Interviewer: What is the target?

Designer: An RNA-binding S4 domain-containing protein from Mycoplasmatota, possibly just one domain of it. The site is a set of strands with exposed hydrophobic side chains, bordered by charged residues and polar loops.

Interviewer: The target sequence is: MKIEIYGEEIKLSQFLKKTSLCRTGGLTKYFLKVHNVRINDKEAPGRNAKIKVGDVVWIDDQVYIIKKAPQDNISKSN

The starting minibinder, 68 residues long, is: SREEFFREVIESFENLYRRISKMRGRAGREDKRALINQIRRLLKKMDPRTANYRRAMRLLRRAKRIRN

This is the structural model for those sequences.
Amino acid sequence: MKIEIYGEEIKLSQFLKKTSLCRTGGLTKYFLKVHNVRINDKEAPGRNAKIKVGDVVWIDDQVYIIKKAPQDNISKSN
Amino acid sequence: SREEFFREVIESFENLYRRISKMRGRAGREDKRALINQIRRLLKKMDPRTANYRRAMRLLRRAKRIRN
Repeated sequence: MKIEIYGEEIKLSQFLKKTSLCRTGGLTKYFLKVHNVRINDKEAPGRNAKIKVGDVVWIDDQVYIIKKAPQDNISKSN
Repeated sequence: SREEFFREVIESFENLYRRISKMRGRAGREDKRALINQIRRLLKKMDPRTANYRRAMRLLRRAKRIRN
């Protein structure tokens, strides 16, 4: 699943809410206790972990990639 | 589409490969191992008849050959 964000990073708790894996921020701590969450194959340290554009997130067997949302391009000469 | 998604994940792994290739020491070896594990996991989700599968397999072979 591809997840687009504005800016360069998002907190894991915000990511879980954005993807509807957690309905509220209060459920994030419980979610991290019962699911295997890895960022670039490293165990996520907690709900405030930062996920950067280009990171690959694994939640159990599901894979997510973080991309920068489309932005206006300035005109370029060819 | 599902193939465009796999391509973007593979591109992220290719970027990791390039960075890891320049690293030395324990951190480089740990990141190499993590990259290899992720490529293997992605391959399990992919159709082996696709160009993306072949691209991921080539990257896996290159990653295994990193000397660090």

How do they meet?

Designer: Binder helix 1 lies against the target's Val56, Val63 and Ile65, while helix 2 meets its Trp58 and nearby loops. All structures and outcomes here are computed, with no experimental confirmation. Each round is compared with the reference, the best design so far.

Interviewer: Classify L42Y as affinity-enhancing, affinity-reducing or neutral.

Designer: Strongly affinity-reducing, by prediction. Leu42 on binder helix 2 only grazes the target's Trp58 and Val63. With tyrosine, no reliable binding arrangement emerges; perhaps the larger, more polar ring fits poorly there.

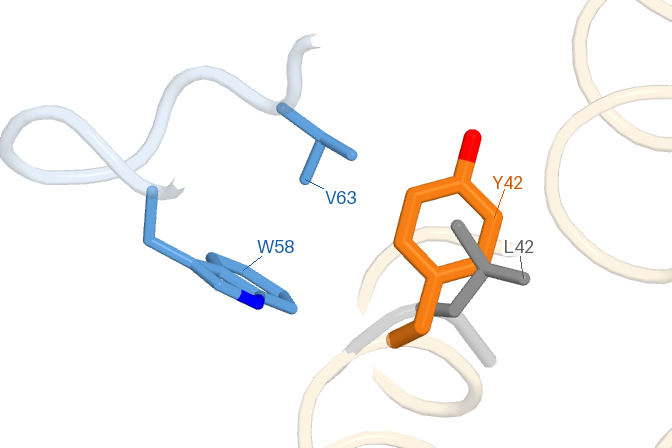
L42Y is shown with the old side chain gray, the new one orange, and target Trp58 and Val63 blue. Throughout, dashed lines are the polar contacts of just the one model drawn; only those that persist from model to model count as bonds in the text.

Interviewer: Does S12E give the target a stronger partner than the reference?

Designer: Yes, a stronger predicted partner, so it is carried forward. Ser12 on binder helix 1 brushes target Gly54, Val56 and Ile65. Glutamate rests against Gly54 and Ile65 and forms a salt bridge with target Lys67, which loses its packing with binder Glu8. The added reach and charge may help in this setting.

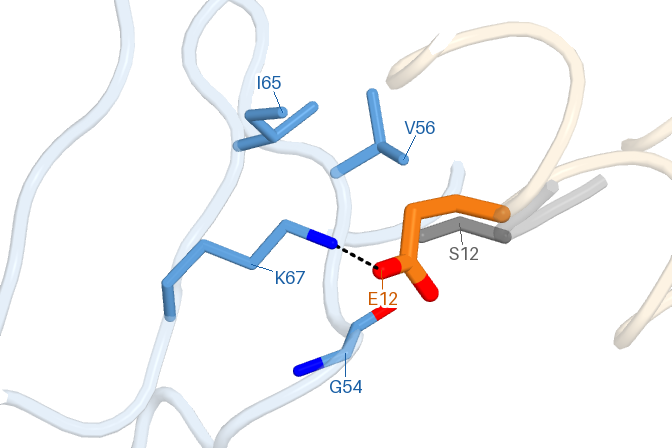
S12E is shown with target Gly54, Val56, Ile65 and Lys67.

Interviewer: Is A51R expected to enhance or reduce affinity?

Designer: It is expected to do neither, and the reference stays. On binder helix 3, neither alanine nor arginine keeps a contact with the target.

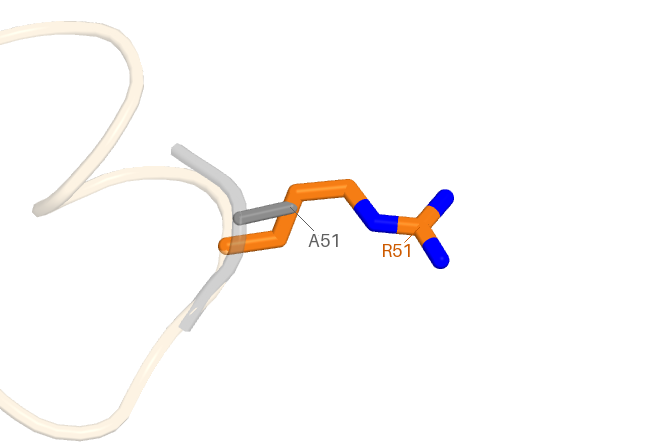
A51R is shown with no target residue near enough to draw.

Interviewer: With I20T/Y53W, would you call the binder stronger or weaker?

Designer: Stronger, as modelled, and both substitutions join the reference. Binder positions 20, on helix 1, and 53, on helix 3, have no lasting target contact before or after. The contacts don't explain the gain, and neither substitution can be credited alone.

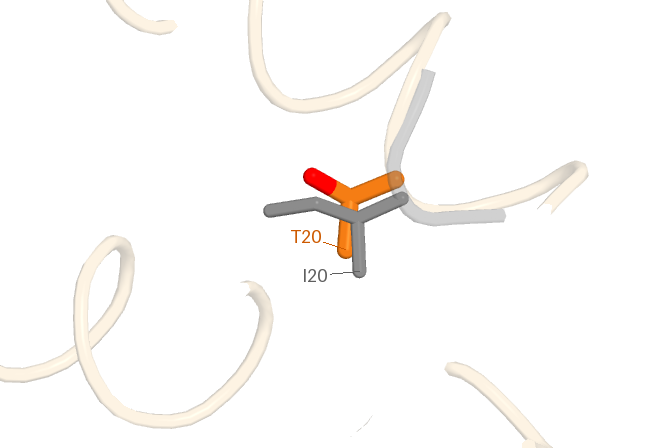
I20T appears with no target residue close enough to include.

Interviewer: What's the verdict on V9L/E12F?

Designer: Unfavourable, with far weaker predicted binding. On binder helix 1, Leu9 keeps valine's contact with target Ile65 and adds Val63. Phe12 covers target Gly54, Val56 and Ile65 but gives up the Lys67 salt bridge. More hydrophobic contact is no guarantee of improvement, though either substitution could be responsible.

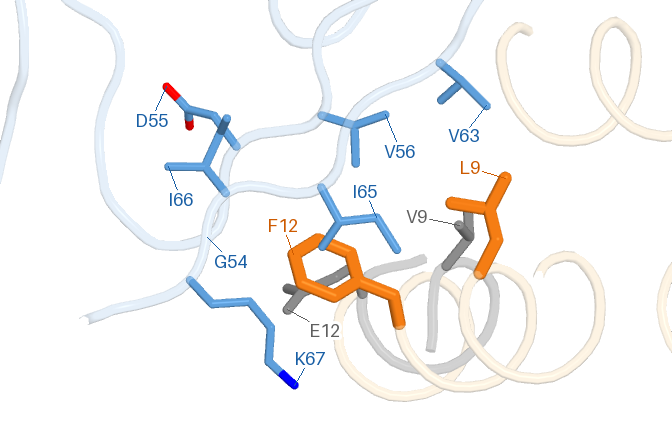
V9L/E12F is shown with target residues including Val56, Val63, Ile65 and Lys67.

Interviewer: My colleague thinks A34K/R41I binds more poorly than the reference. Is that true?

Designer: Yes, the prediction is far poorer. On binder helix 2, Ala34 skims target Asn40 and Asp41. Binder Arg41, although near the like-charged target Arg38, lies on target Trp58 and hydrogen-bonds to the Asp60 backbone. The variant cannot be placed with confidence. Isoleucine's inability to make that bond may matter, but the lysine's effect isn't separable.

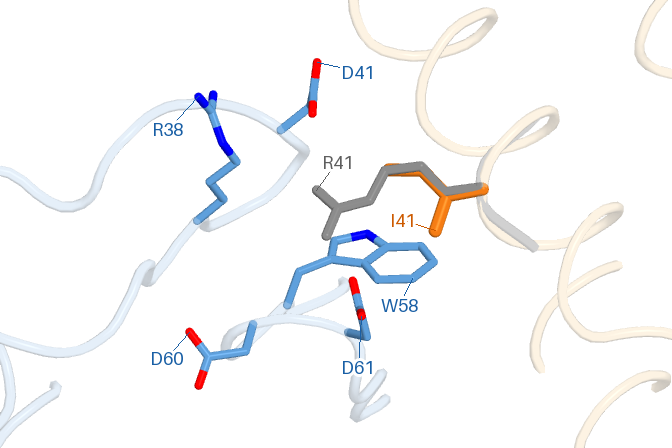
R41I is laid onto the earlier design's pose, near target Arg38, Asp41, Trp58 and Asp60.

Interviewer: How would you classify E12D/K45L?

Designer: As sharply reducing computed affinity. The binder's shorter Asp12 keeps the salt bridge to target Lys67 but no longer rests on Gly54. On helix 2, binder Lys45 donates a hydrogen bond to the target's Asp61 backbone, whereas leucine merely brushes Trp58, Asp61 and Val63. Either loss could contribute.

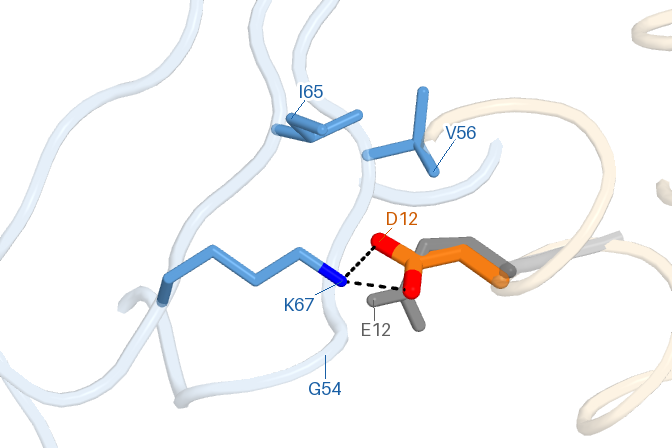
E12D appears beside target Gly54, Val56, Ile65 and Lys67.

Interviewer: Would E12W make a stronger partner?

Designer: No, a much weaker one is predicted. Tryptophan lies against target Gly54, Ile65 and Lys67, without glutamate's salt bridge. Binder Phe5 also loses target Ile65, and binder Arg41 loses its bond to target Asp60, suggesting that this large ring disturbs the wider fit.

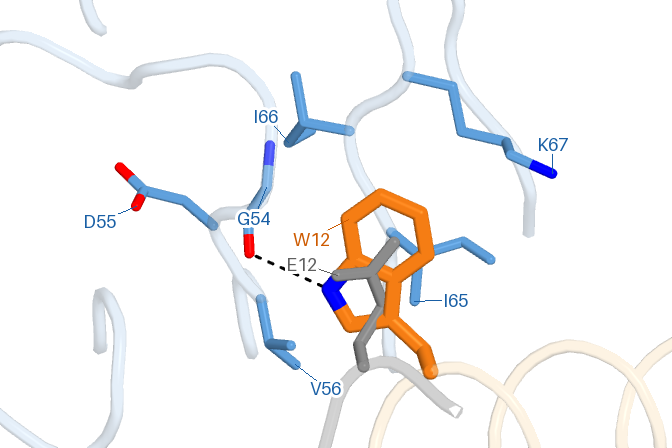
E12W is shown among target residues including Gly54, Ile65 and Lys67.

Interviewer: Do you expect L16Q to raise or lower affinity?

Designer: It is expected to raise it, and becomes the reference. Leu16 on binder helix 1 has no stable target contact, while glutamine hydrogen-bonds to target Asn40. Binder Glu8 also gains packing against target Ile65, and binder Glu12 against target Val56. An amide plausibly suits this polar loop, offering a bond leucine's side chain cannot.

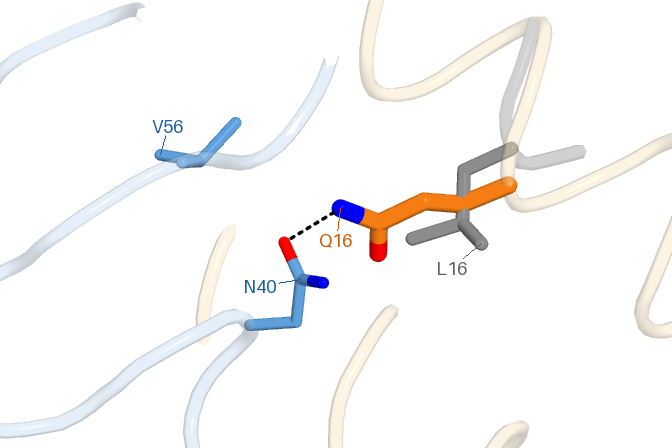
L16Q is shown with target Asn40 and Val56.

Interviewer: If E8I were made, would the binder be stronger or weaker?

Designer: Much weaker, by prediction. Glu8 on binder helix 1 lies against target Lys2, Ile65 and Lys67, forming salt bridges with both lysines. Isoleucine yields no dependable pose, probably because that charge pairing helps position the helix.

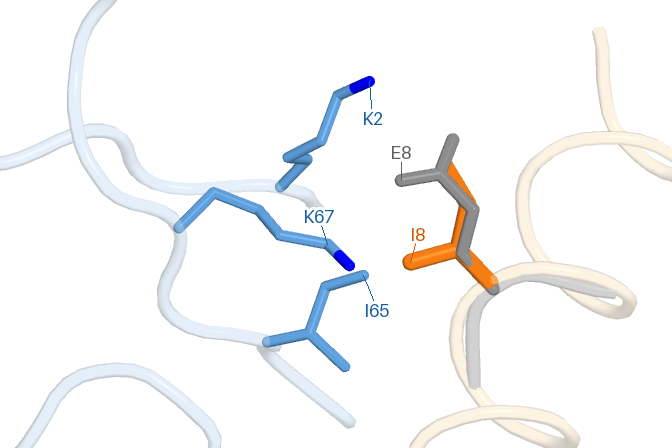
E8I is overlaid on the earlier design's pose, beside target Lys2, Ile65 and Lys67.

Interviewer: And the verdict on F13S/A34Y?

Designer: Unfavourable: modelled binding falls steeply. On binder helix 1, serine loses Phe13's contact with target Val56. Binder Tyr34 reaches farther than alanine, settling against target Asp41 and Lys42, and several other contacts shift. Losing aromatic cover over the valine may be costly, but neither substitution is isolated.

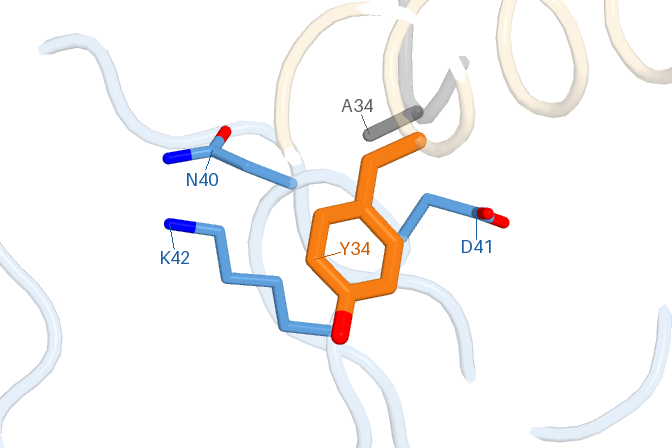
A34Y appears with target Asn40, Asp41 and Lys42.

Interviewer: Does Q38E bind more poorly than the reference, as my colleague suspects?

Designer: Yes, it is predicted to. On binder helix 2, both glutamine and glutamate touch target Asn40, Asp41 and Trp58 and hydrogen-bond to that tryptophan. With contacts unchanged, a likely explanation is the new negative charge beside target Asp41.

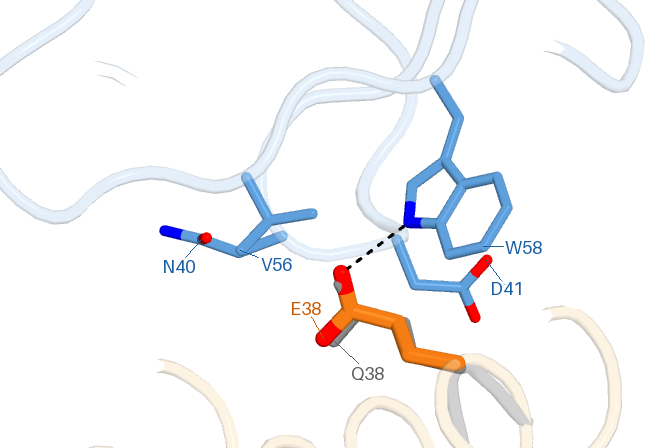
Q38E is shown with target Asn40, Asp41, Val56 and Trp58.

Interviewer: Classify E12A: enhancing, reducing or neutral?

Designer: Neutral in the prediction, so binder Glu12 stays. Alanine only grazes target Gly54, Val56 and Ile65. Target Lys67 loses its salt bridges to binder positions 12 and 8, while binder Gln16 and Gln38 gain contacts with target Asn40, which may compensate. Glu12's bridge appears dispensable in this design.

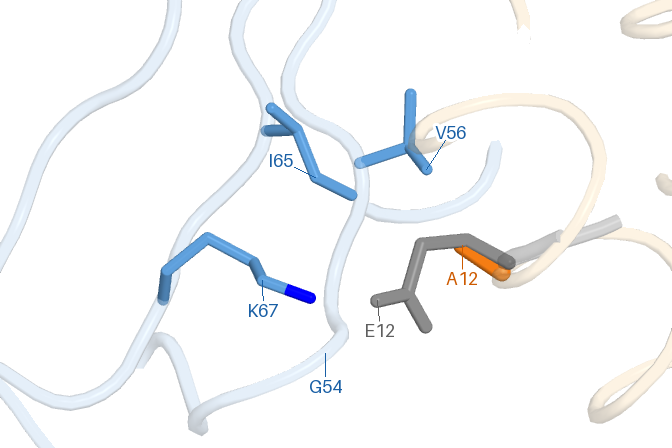
E12A appears with target Gly54, Val56, Ile65 and Lys67.

Interviewer: Could you check whether E12Y/A34H gives a stronger partner?

Designer: It gives an equivalent one, as computed, and isn't kept. Binder Tyr12 trades the salt bridge for broader packing and a hydrogen bond to the target's Ile66 backbone. Binder His34 goes beyond alanine's light touch, contacting target Lys42 and hydrogen-bonding to Asp41. A ring can therefore be tolerated at position 12, at least in this pairing.

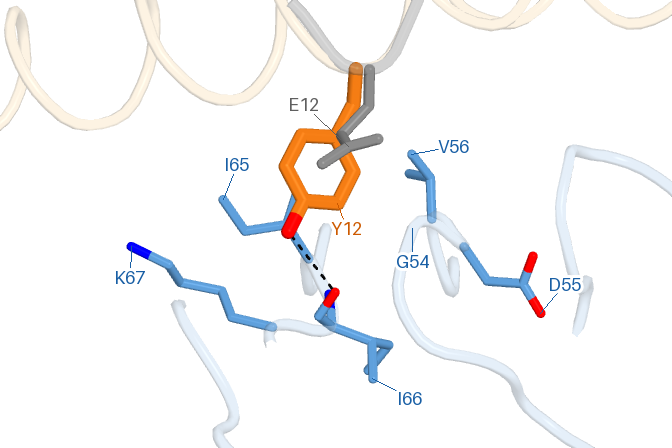
E12Y is shown with target residues including Gly54, Val56, Ile65 and Ile66.

Interviewer: Is E8Y/L42Y expected to be enhancing or reducing?

Designer: Strongly reducing is the expectation, and no trustworthy pose emerges. The binder loses Glu8's charge beside target Lys2 and Lys67, and Leu42 beside target Trp58 and Val63. L42Y is already damaging alone in the starting design, so this says little about Tyr8 itself.

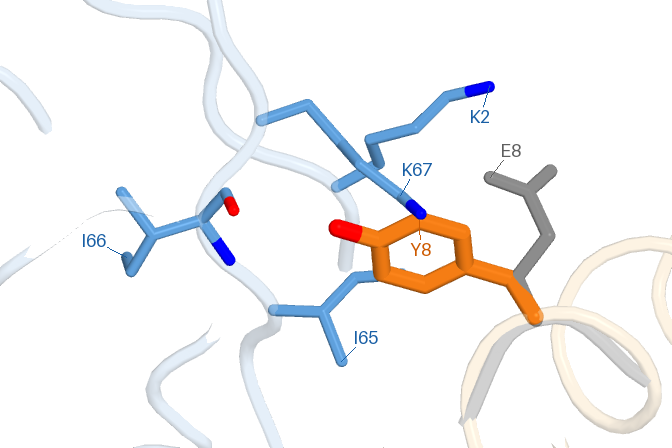
E8Y is placed on the earlier design's pose, near target Lys2, Ile65, Ile66 and Lys67.

Interviewer: Would you call the R18K binder stronger or weaker?

Designer: Neither; predicted binding is comparable, and the reference stays. This position on binder helix 1 keeps its positive charge, and neither side chain steadily engages the target.

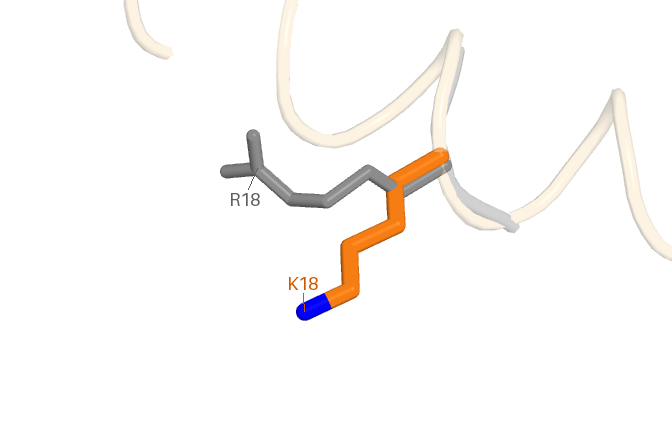
R18K is shown with no target residue within drawing range.

Interviewer: Which design is best overall?

Designer: The one carrying S12E/L16Q/I20T/Y53W, predicted to bind far better than the start, with a confidently modelled interface. Its sequence is: SREEFFREVIEEFENQYRRTSKMRGRAGREDKRALINQIRRLLKKMDPRTANWRRAMRLLRRAKRIRN

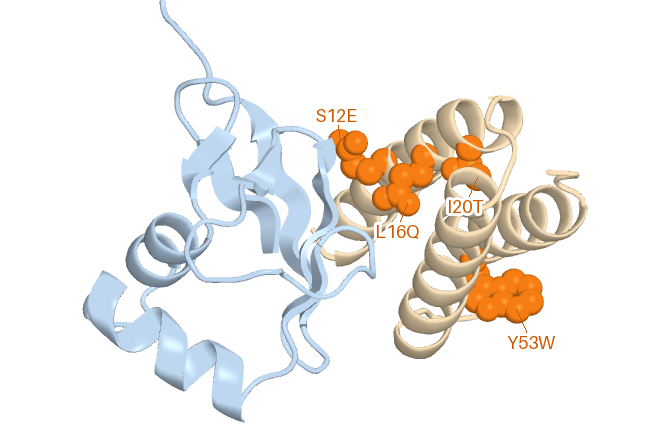
The whole final complex shows the target in pale blue and the binder in pale orange, with side chains that differ from the start as orange spheres.

Interviewer: What does this target want from a binder?

Designer: The predictions favor a hydrophobic centre with matched polar edges. On helix 1, binder Phe5, Val9 and Phe13 cover the target's Met1, Val56, Val63 and Ile65. An acidic residue at binder position 8 pairs with target Lys2 and Lys67, and an amide at 16 reaches target Asn40. At binder position 12, glutamate improves on serine, though alanine does about as well once Gln16 is present.

On helix 2, they favor neutral binder Gln38 against target Trp58. Binder Asp31 pairs with target Lys42, binder Asn37 and Arg41 engage target Asp41, and binder Lys45 bonds to the target's Asp61 backbone, although none of these is tested alone.

In the binder, they disfavor isoleucine at 8, tryptophan at 12, glutamate at 38 and tyrosine at 42. Swapping charged interface side chains for bulky hydrophobic ones usually fares badly, even when it adds contact.